# Interface edits to a minibinder against a YwqK family antitoxin

The target is a toxin-antitoxin system YwqK family antitoxin from Pseudomonadota.

Target sequence: MNKYLKLSLILFLIYSCSTNEVKEPVDCVNMVYKEGMAYFEDQVFSGSCIVYTGDKKMNQLLSFKRGAPSGVHEGYYYPGEELEFRGNRKRGEIHGDYQRYHLNGEVHMSGKLKKGFRVGLWSIYDNKGKLLEERKYFNGKIIDSTTYINE

Starting binder sequence: MSIFDEALEYLKREAKKNPVEAFLGLFKIEVEFVLRPPDEDDGGEKQKKIKKEFNKMRKKLDKYIEKLEKEKQ

All structures and outcomes described here are computed predictions, not experimental measurements.

## Phe23Ser

The first candidate replaces Phe23, which lies in the binder's second helix and packs against target Tyr33. Predicted binding is greatly reduced, and the starting design remains the reference. No reliable bound arrangement emerges. Serine is polar and a poor helix former, and either property could contribute.

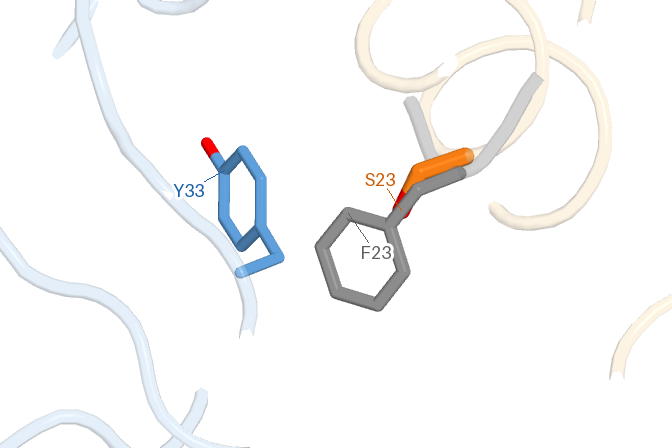
Phe23Ser overlaid on the reference pose near target Tyr33, with the old side chain in gray, the new one in orange and target residues in blue. Only one of the repeated predictions is pictured each time, with dashes for its possible hydrogen bonds; the text counts only contacts that most of the models share.

## Phe27Arg

One helical turn along, binder Phe27 rests against target Leu62, Pro69 and Arg89. Arginine here is predicted to impair binding severely, so the edit is dropped. The binder can no longer be placed with confidence, plausibly because a positive charge is ill suited to a nonpolar patch bordered by Arg89.

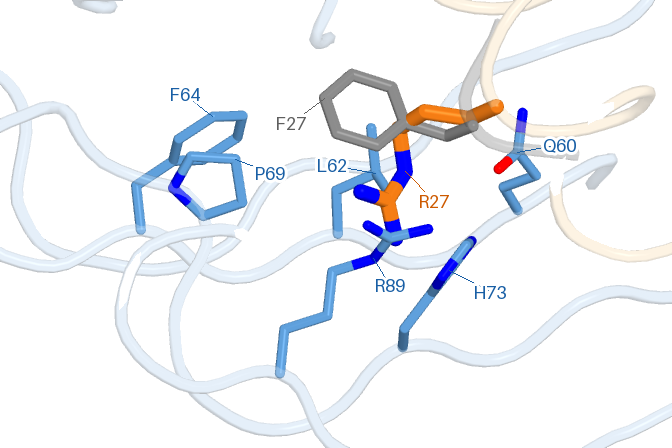
Phe27Arg overlaid on the reference pose, with target Leu62, Pro69 and Arg89.

## Lys28Arg

Binder Lys28, also in helix 2, packs on target Gln60 and Phe85, forms a salt bridge with Glu84, and hydrogen bonds to Gln60 and the Tyr76 backbone. With arginine, predicted binding is essentially unchanged, and lysine stays. Arginine keeps the packing, the salt bridge and the Tyr76 bond, while trading the Gln60 hydrogen bond for one to the Asn59 backbone. The two residues appear to do much the same job.

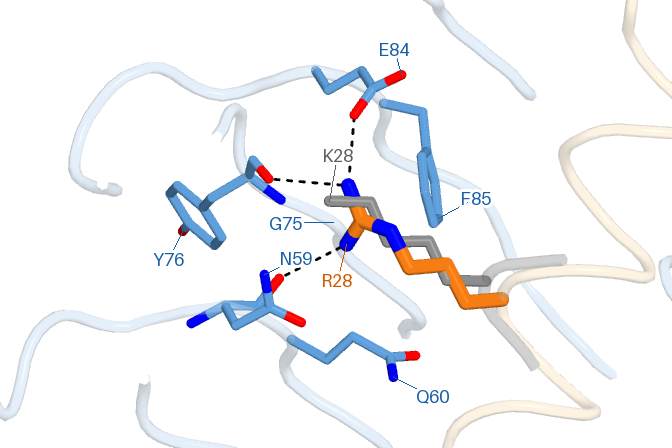
Lys28Arg with target Asn59, Gln60, Tyr76, Glu84 and Phe85.

## Phe27Leu

This candidate puts leucine in place of the binder ring that contacts target Leu62, Pro69 and Arg89. Predicted affinity increases, and the candidate becomes the reference. Leu27 still packs on Leu62 and Pro69 and gains a backbone hydrogen bond with Arg89. Binder Phe23 now also reaches target Phe64 and Pro69, and binder Val20 meets Met31. A smaller nonpolar side chain may let this stretch of helix settle more closely.

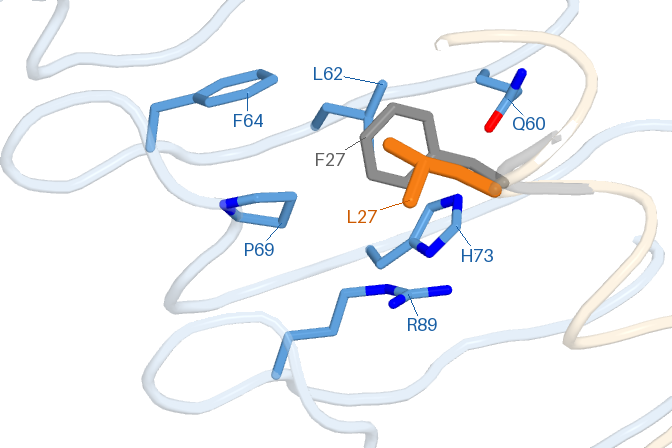
Phe27Leu with target Leu62, Phe64, Pro69 and Arg89.

## Lys28His

Histidine replaces binder Lys28, which contacts target Gln60, Phe85, the Tyr76 backbone and Glu84. Predicted affinity is about the same, and the edit is not kept. His28 retains only the packing on Gln60, and binder Val31 loses touch with target Tyr98. The lysine's salt bridge and hydrogen bond therefore seem to add little net benefit, perhaps because they compete with water.

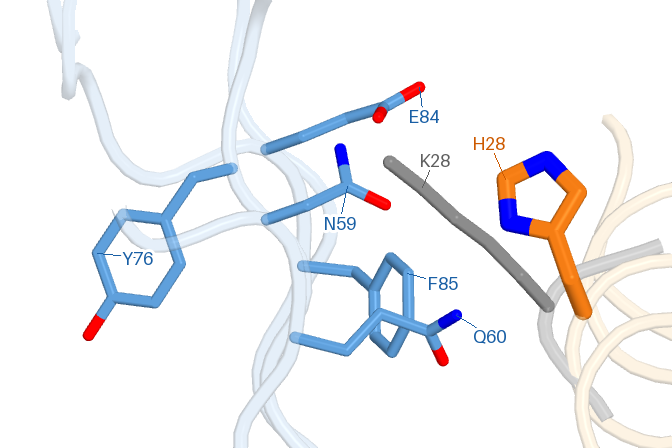
Lys28His with target Gln60, Tyr76, Glu84 and Phe85.

## Leu35His

At the end of helix 2, binder Leu35 packs on target Ile94 and Leu113. The histidine candidate is expected to be neither a stronger nor a weaker binder, so leucine remains. His35 lies against Ile94, Tyr98 and Gly116 and makes a backbone hydrogen bond with Tyr98, while binder Glu30 loses contact with Ile94. A largely uncharged ring can apparently supply comparable packing.

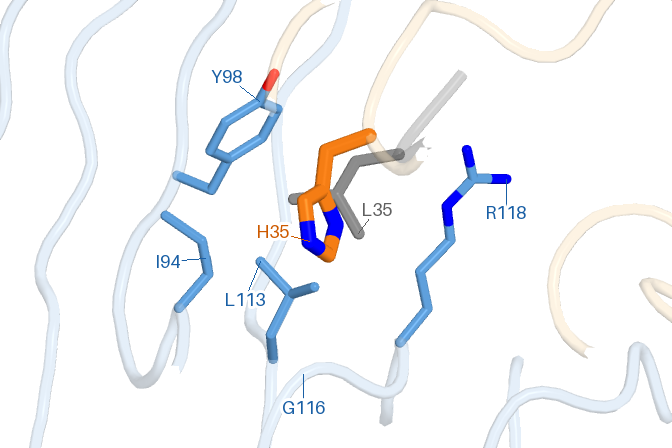
Leu35His with target Ile94, Tyr98, Leu113 and Gly116.

## Val31Thr

Binder Val31, in helix 2, sits against the aromatic target residues Phe85 and Tyr98. Threonine is predicted to improve binding, and the new reference carries Phe27Leu/Val31Thr. Thr31 keeps the aromatic contacts and adds a hydrogen bond to target Arg89. Threonine resembles valine in shape but has a hydroxyl in place of one methyl, which probably lets it satisfy a polar neighbor without sacrificing fit.

Nearby contacts shift too. Binder Leu24 takes over from Leu27 against target Leu62, and binder Leu35 reaches Phe85. Binder Lys28 gains packing on Gly75 and loses its salt bridge with Glu84.

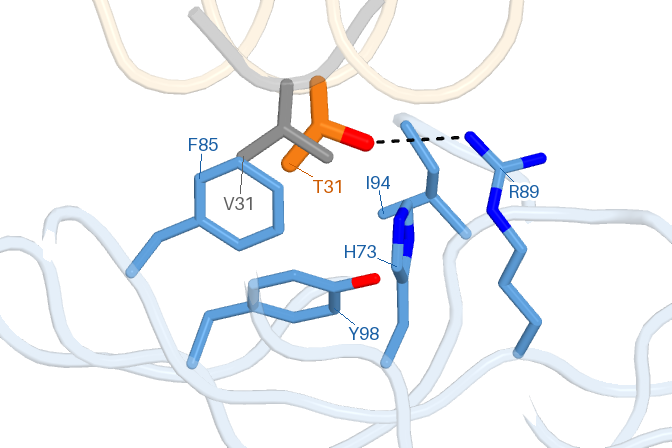
Val31Thr with target Phe85, Arg89 and Tyr98.

## Arg36Lys

In the loop after helix 2, binder Arg36 makes a backbone hydrogen bond with target Arg118, and their positive charges lie close together. Lysine leaves predicted binding unchanged and is not adopted. The hydrogen bond persists while the close approach of like charges disappears, suggesting that the backbone matters more here than the choice of basic side chain.

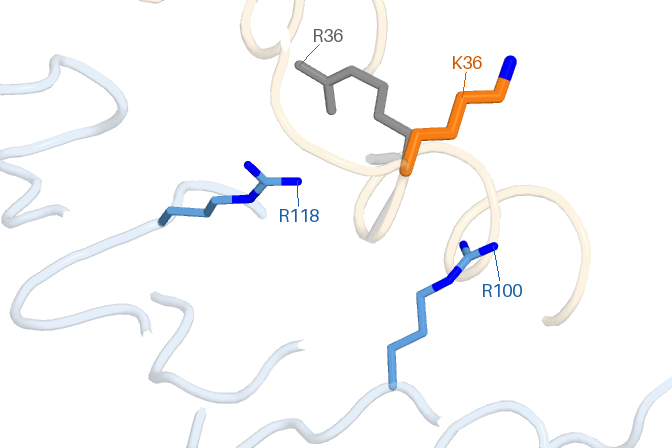
Arg36Lys with target Arg100 and Arg118.

## Val20Met

Near the start of helix 2, binder Val20 touches target Met31 and Tyr33. With methionine, predicted affinity holds steady, so the reference stands. The longer side chain keeps those contacts and extends to Ala38 and Phe64. The contacts alone do not explain why the extra packing brings no gain.

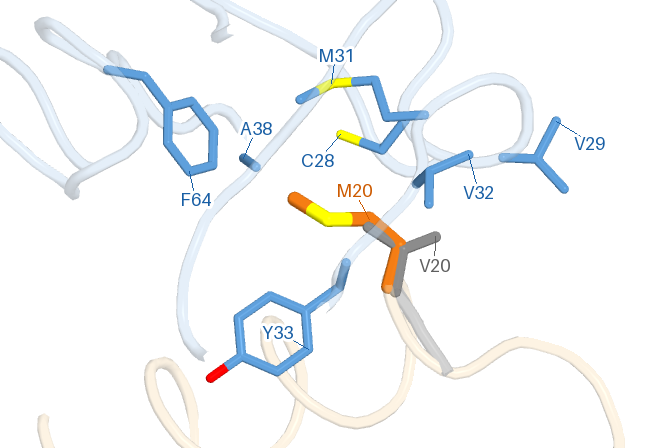
Val20Met with target Met31, Tyr33, Ala38 and Phe64.

## Glu21Leu

The adjacent binder residue, Glu21, only grazes target Val29. Predicted binding is unchanged by leucine, and glutamate is retained. Leu21 packs on Val29 and Val51, a reasonable chemical match, but this spot may be too peripheral to contribute much.

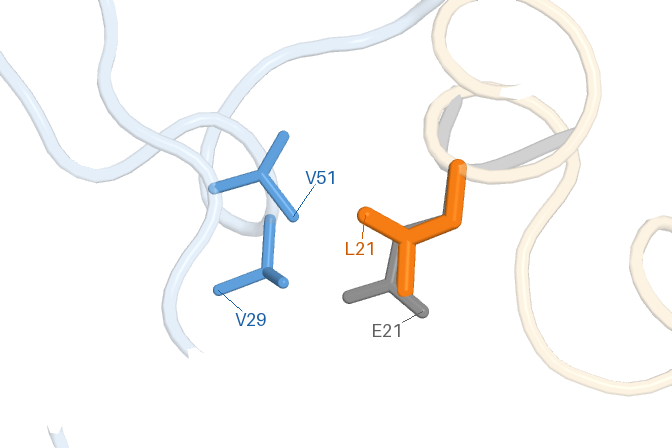
Glu21Leu with target Val29 and Val51.

## Glu69Arg

Binder Glu69, late in helix 3, has no persistent contact with the target. Reversing its charge has no clear effect on predicted affinity, and the edit is set aside. Arg69 forms a salt bridge with target Glu35, but binder Glu66 also comes close to that residue and bonds to its backbone. Repulsion between these glutamates may offset the new attractions.

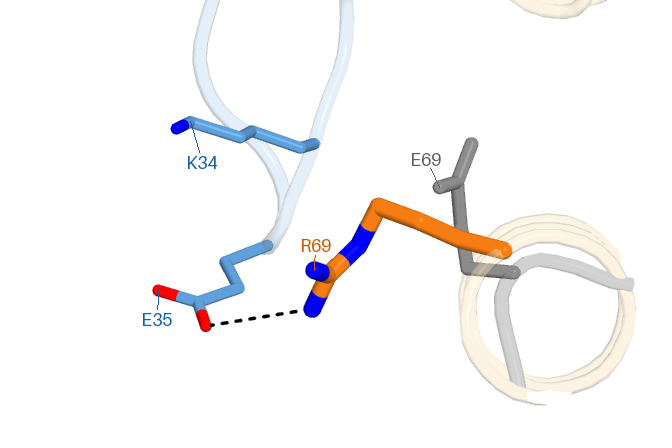
Glu69Arg with target Lys34 and Glu35.

## Glu30Leu

Binder Glu30, in the middle of helix 2, forms a salt bridge with target Arg89 and packs on Ile94. The leucine candidate is expected to be a far weaker binder and is discarded. Its position on the target is too uncertain to assign contacts. Leucine could in principle pack on Ile94 but cannot pair with Arg89, so the lost charge is the likely cause.

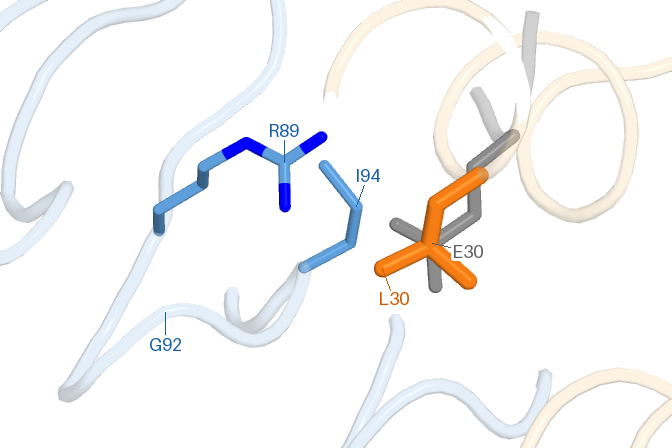
Glu30Leu with target Arg89, Gly92 and Ile94.

## Arg58His

From helix 3, binder Arg58 hydrogen bonds to target Tyr33 and the Gly36 backbone. Histidine gives similar predicted binding, and arginine is kept. His58 preserves the Tyr33 bond but not the one to Gly36, which may thus be dispensable. Elsewhere, binder Leu27 regains target Leu62 and binder Lys28 regains its Glu84 salt bridge, so compensation is also possible.

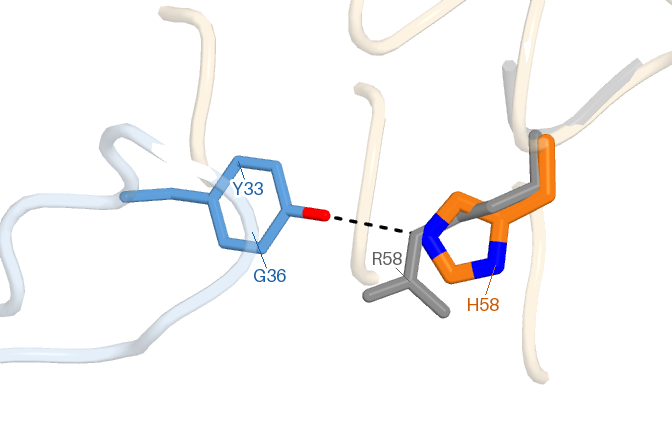
Arg58His with target Tyr33 and Gly36.

## Leu35Arg

In the current reference, binder Leu35 packs on target Phe85, Tyr98, Arg100 and Trp122 and has a backbone hydrogen bond with Arg100. On changing it to arginine, predicted affinity decreases sharply, and the edit is rejected. No well-defined complex is obtained. Histidine was tolerated in an earlier reference, so the difficulty is probably a long, fully charged side chain among aromatic residues and beside Arg100.

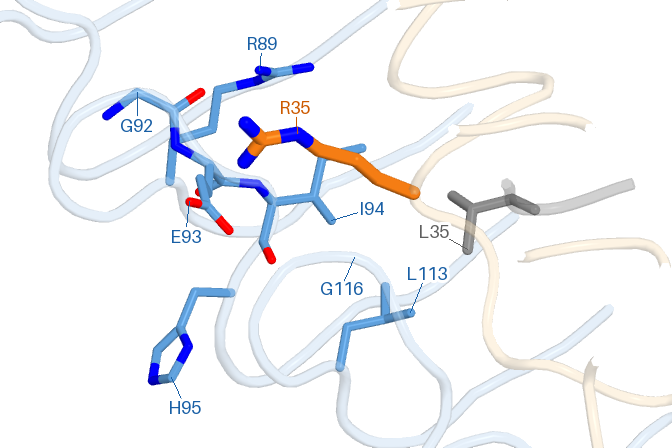
Leu35Arg overlaid on the reference pose, with target Arg89, Ile94, Leu113 and Gly116.

## Leu27Phe

Binder Leu27 packs on target Pro69 and Arg89, with a backbone hydrogen bond to the latter. This candidate restores phenylalanine, now alongside Thr31. Predicted binding is reduced, so leucine stays. Phe27 keeps those contacts and adds Tyr33 and Leu62, yet binder Phe23 loses target Pro69 and binder Val20 loses Tyr33. The larger ring may gain its contacts at its neighbors' expense, consistent with the earlier preference for leucine.

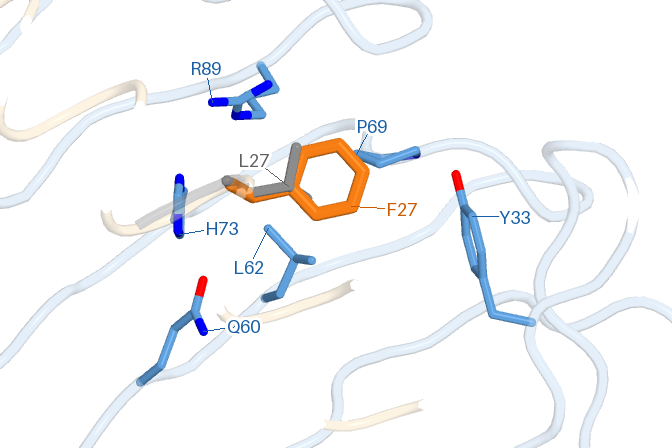
Leu27Phe with target Tyr33, Leu62, Pro69 and Arg89.

## Phe23Ala

Binder Phe23 lies against target Tyr33, Phe64 and Pro69 in the reference. Trimming it to alanine leaves predicted binding essentially unchanged, and the edit is not carried forward. Ala23 touches only Tyr33, which binder Leu24 and Leu27 now also contact, although Val20 no longer does. The ring is apparently not essential here. Alanine may fare better than serine because it is nonpolar and favors helices, but the two were tested in different references, so the cause is uncertain.

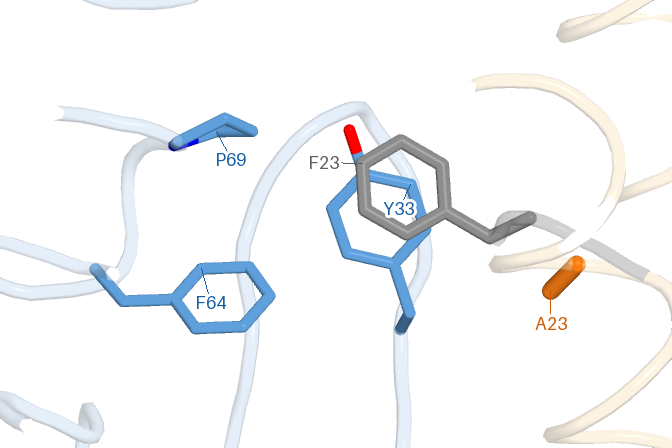
Phe23Ala with target Tyr33, Phe64 and Pro69.

## Final design and interface preferences

The best design overall is Phe27Leu/Val31Thr. Its predicted binding is greatly improved over the start, and its interface is modelled with confidence.

Final binder sequence: MSIFDEALEYLKREAKKNPVEAFLGLLKIETEFVLRPPDEDDGGEKQKKIKKEFNKMRKKLDKYIEKLEKEKQ

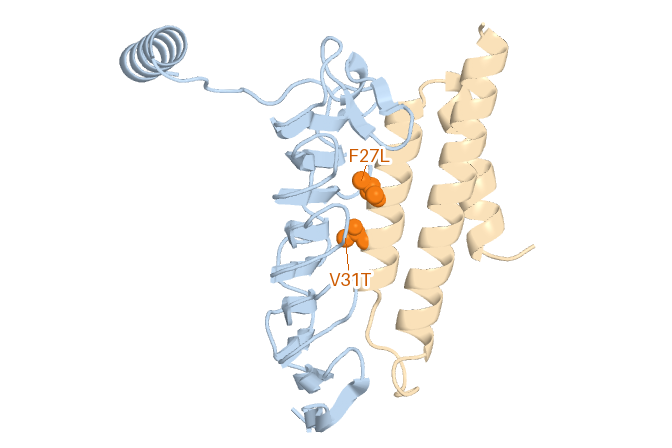
The final complex, with the target in pale blue, the binder in pale orange and the side chains that differ from the start as orange spheres.

The predictions favor an interface carried by binder helix 2, especially positions 27, 30, 31 and 35. Position 27 prefers leucine to a bulkier ring beside target Pro69. Target Arg89 is well served by a backbone hydrogen bond from position 27, a salt bridge from Glu30 and a hydrogen bond from Thr31, which also packs on Phe85 and Tyr98. Position 35 suits a largely uncharged side chain that packs well, such as leucine or histidine. Position 23 accepts a large or small nonpolar residue against target Tyr33.

Binder positions 20, 21, 28, 36, 58 and 69 tolerate the edits tried, and extra contacts there bring no predicted gain. The changes to avoid, as modelled, are arginine at 27 or 35, serine at 23 and a nonpolar replacement for Glu30.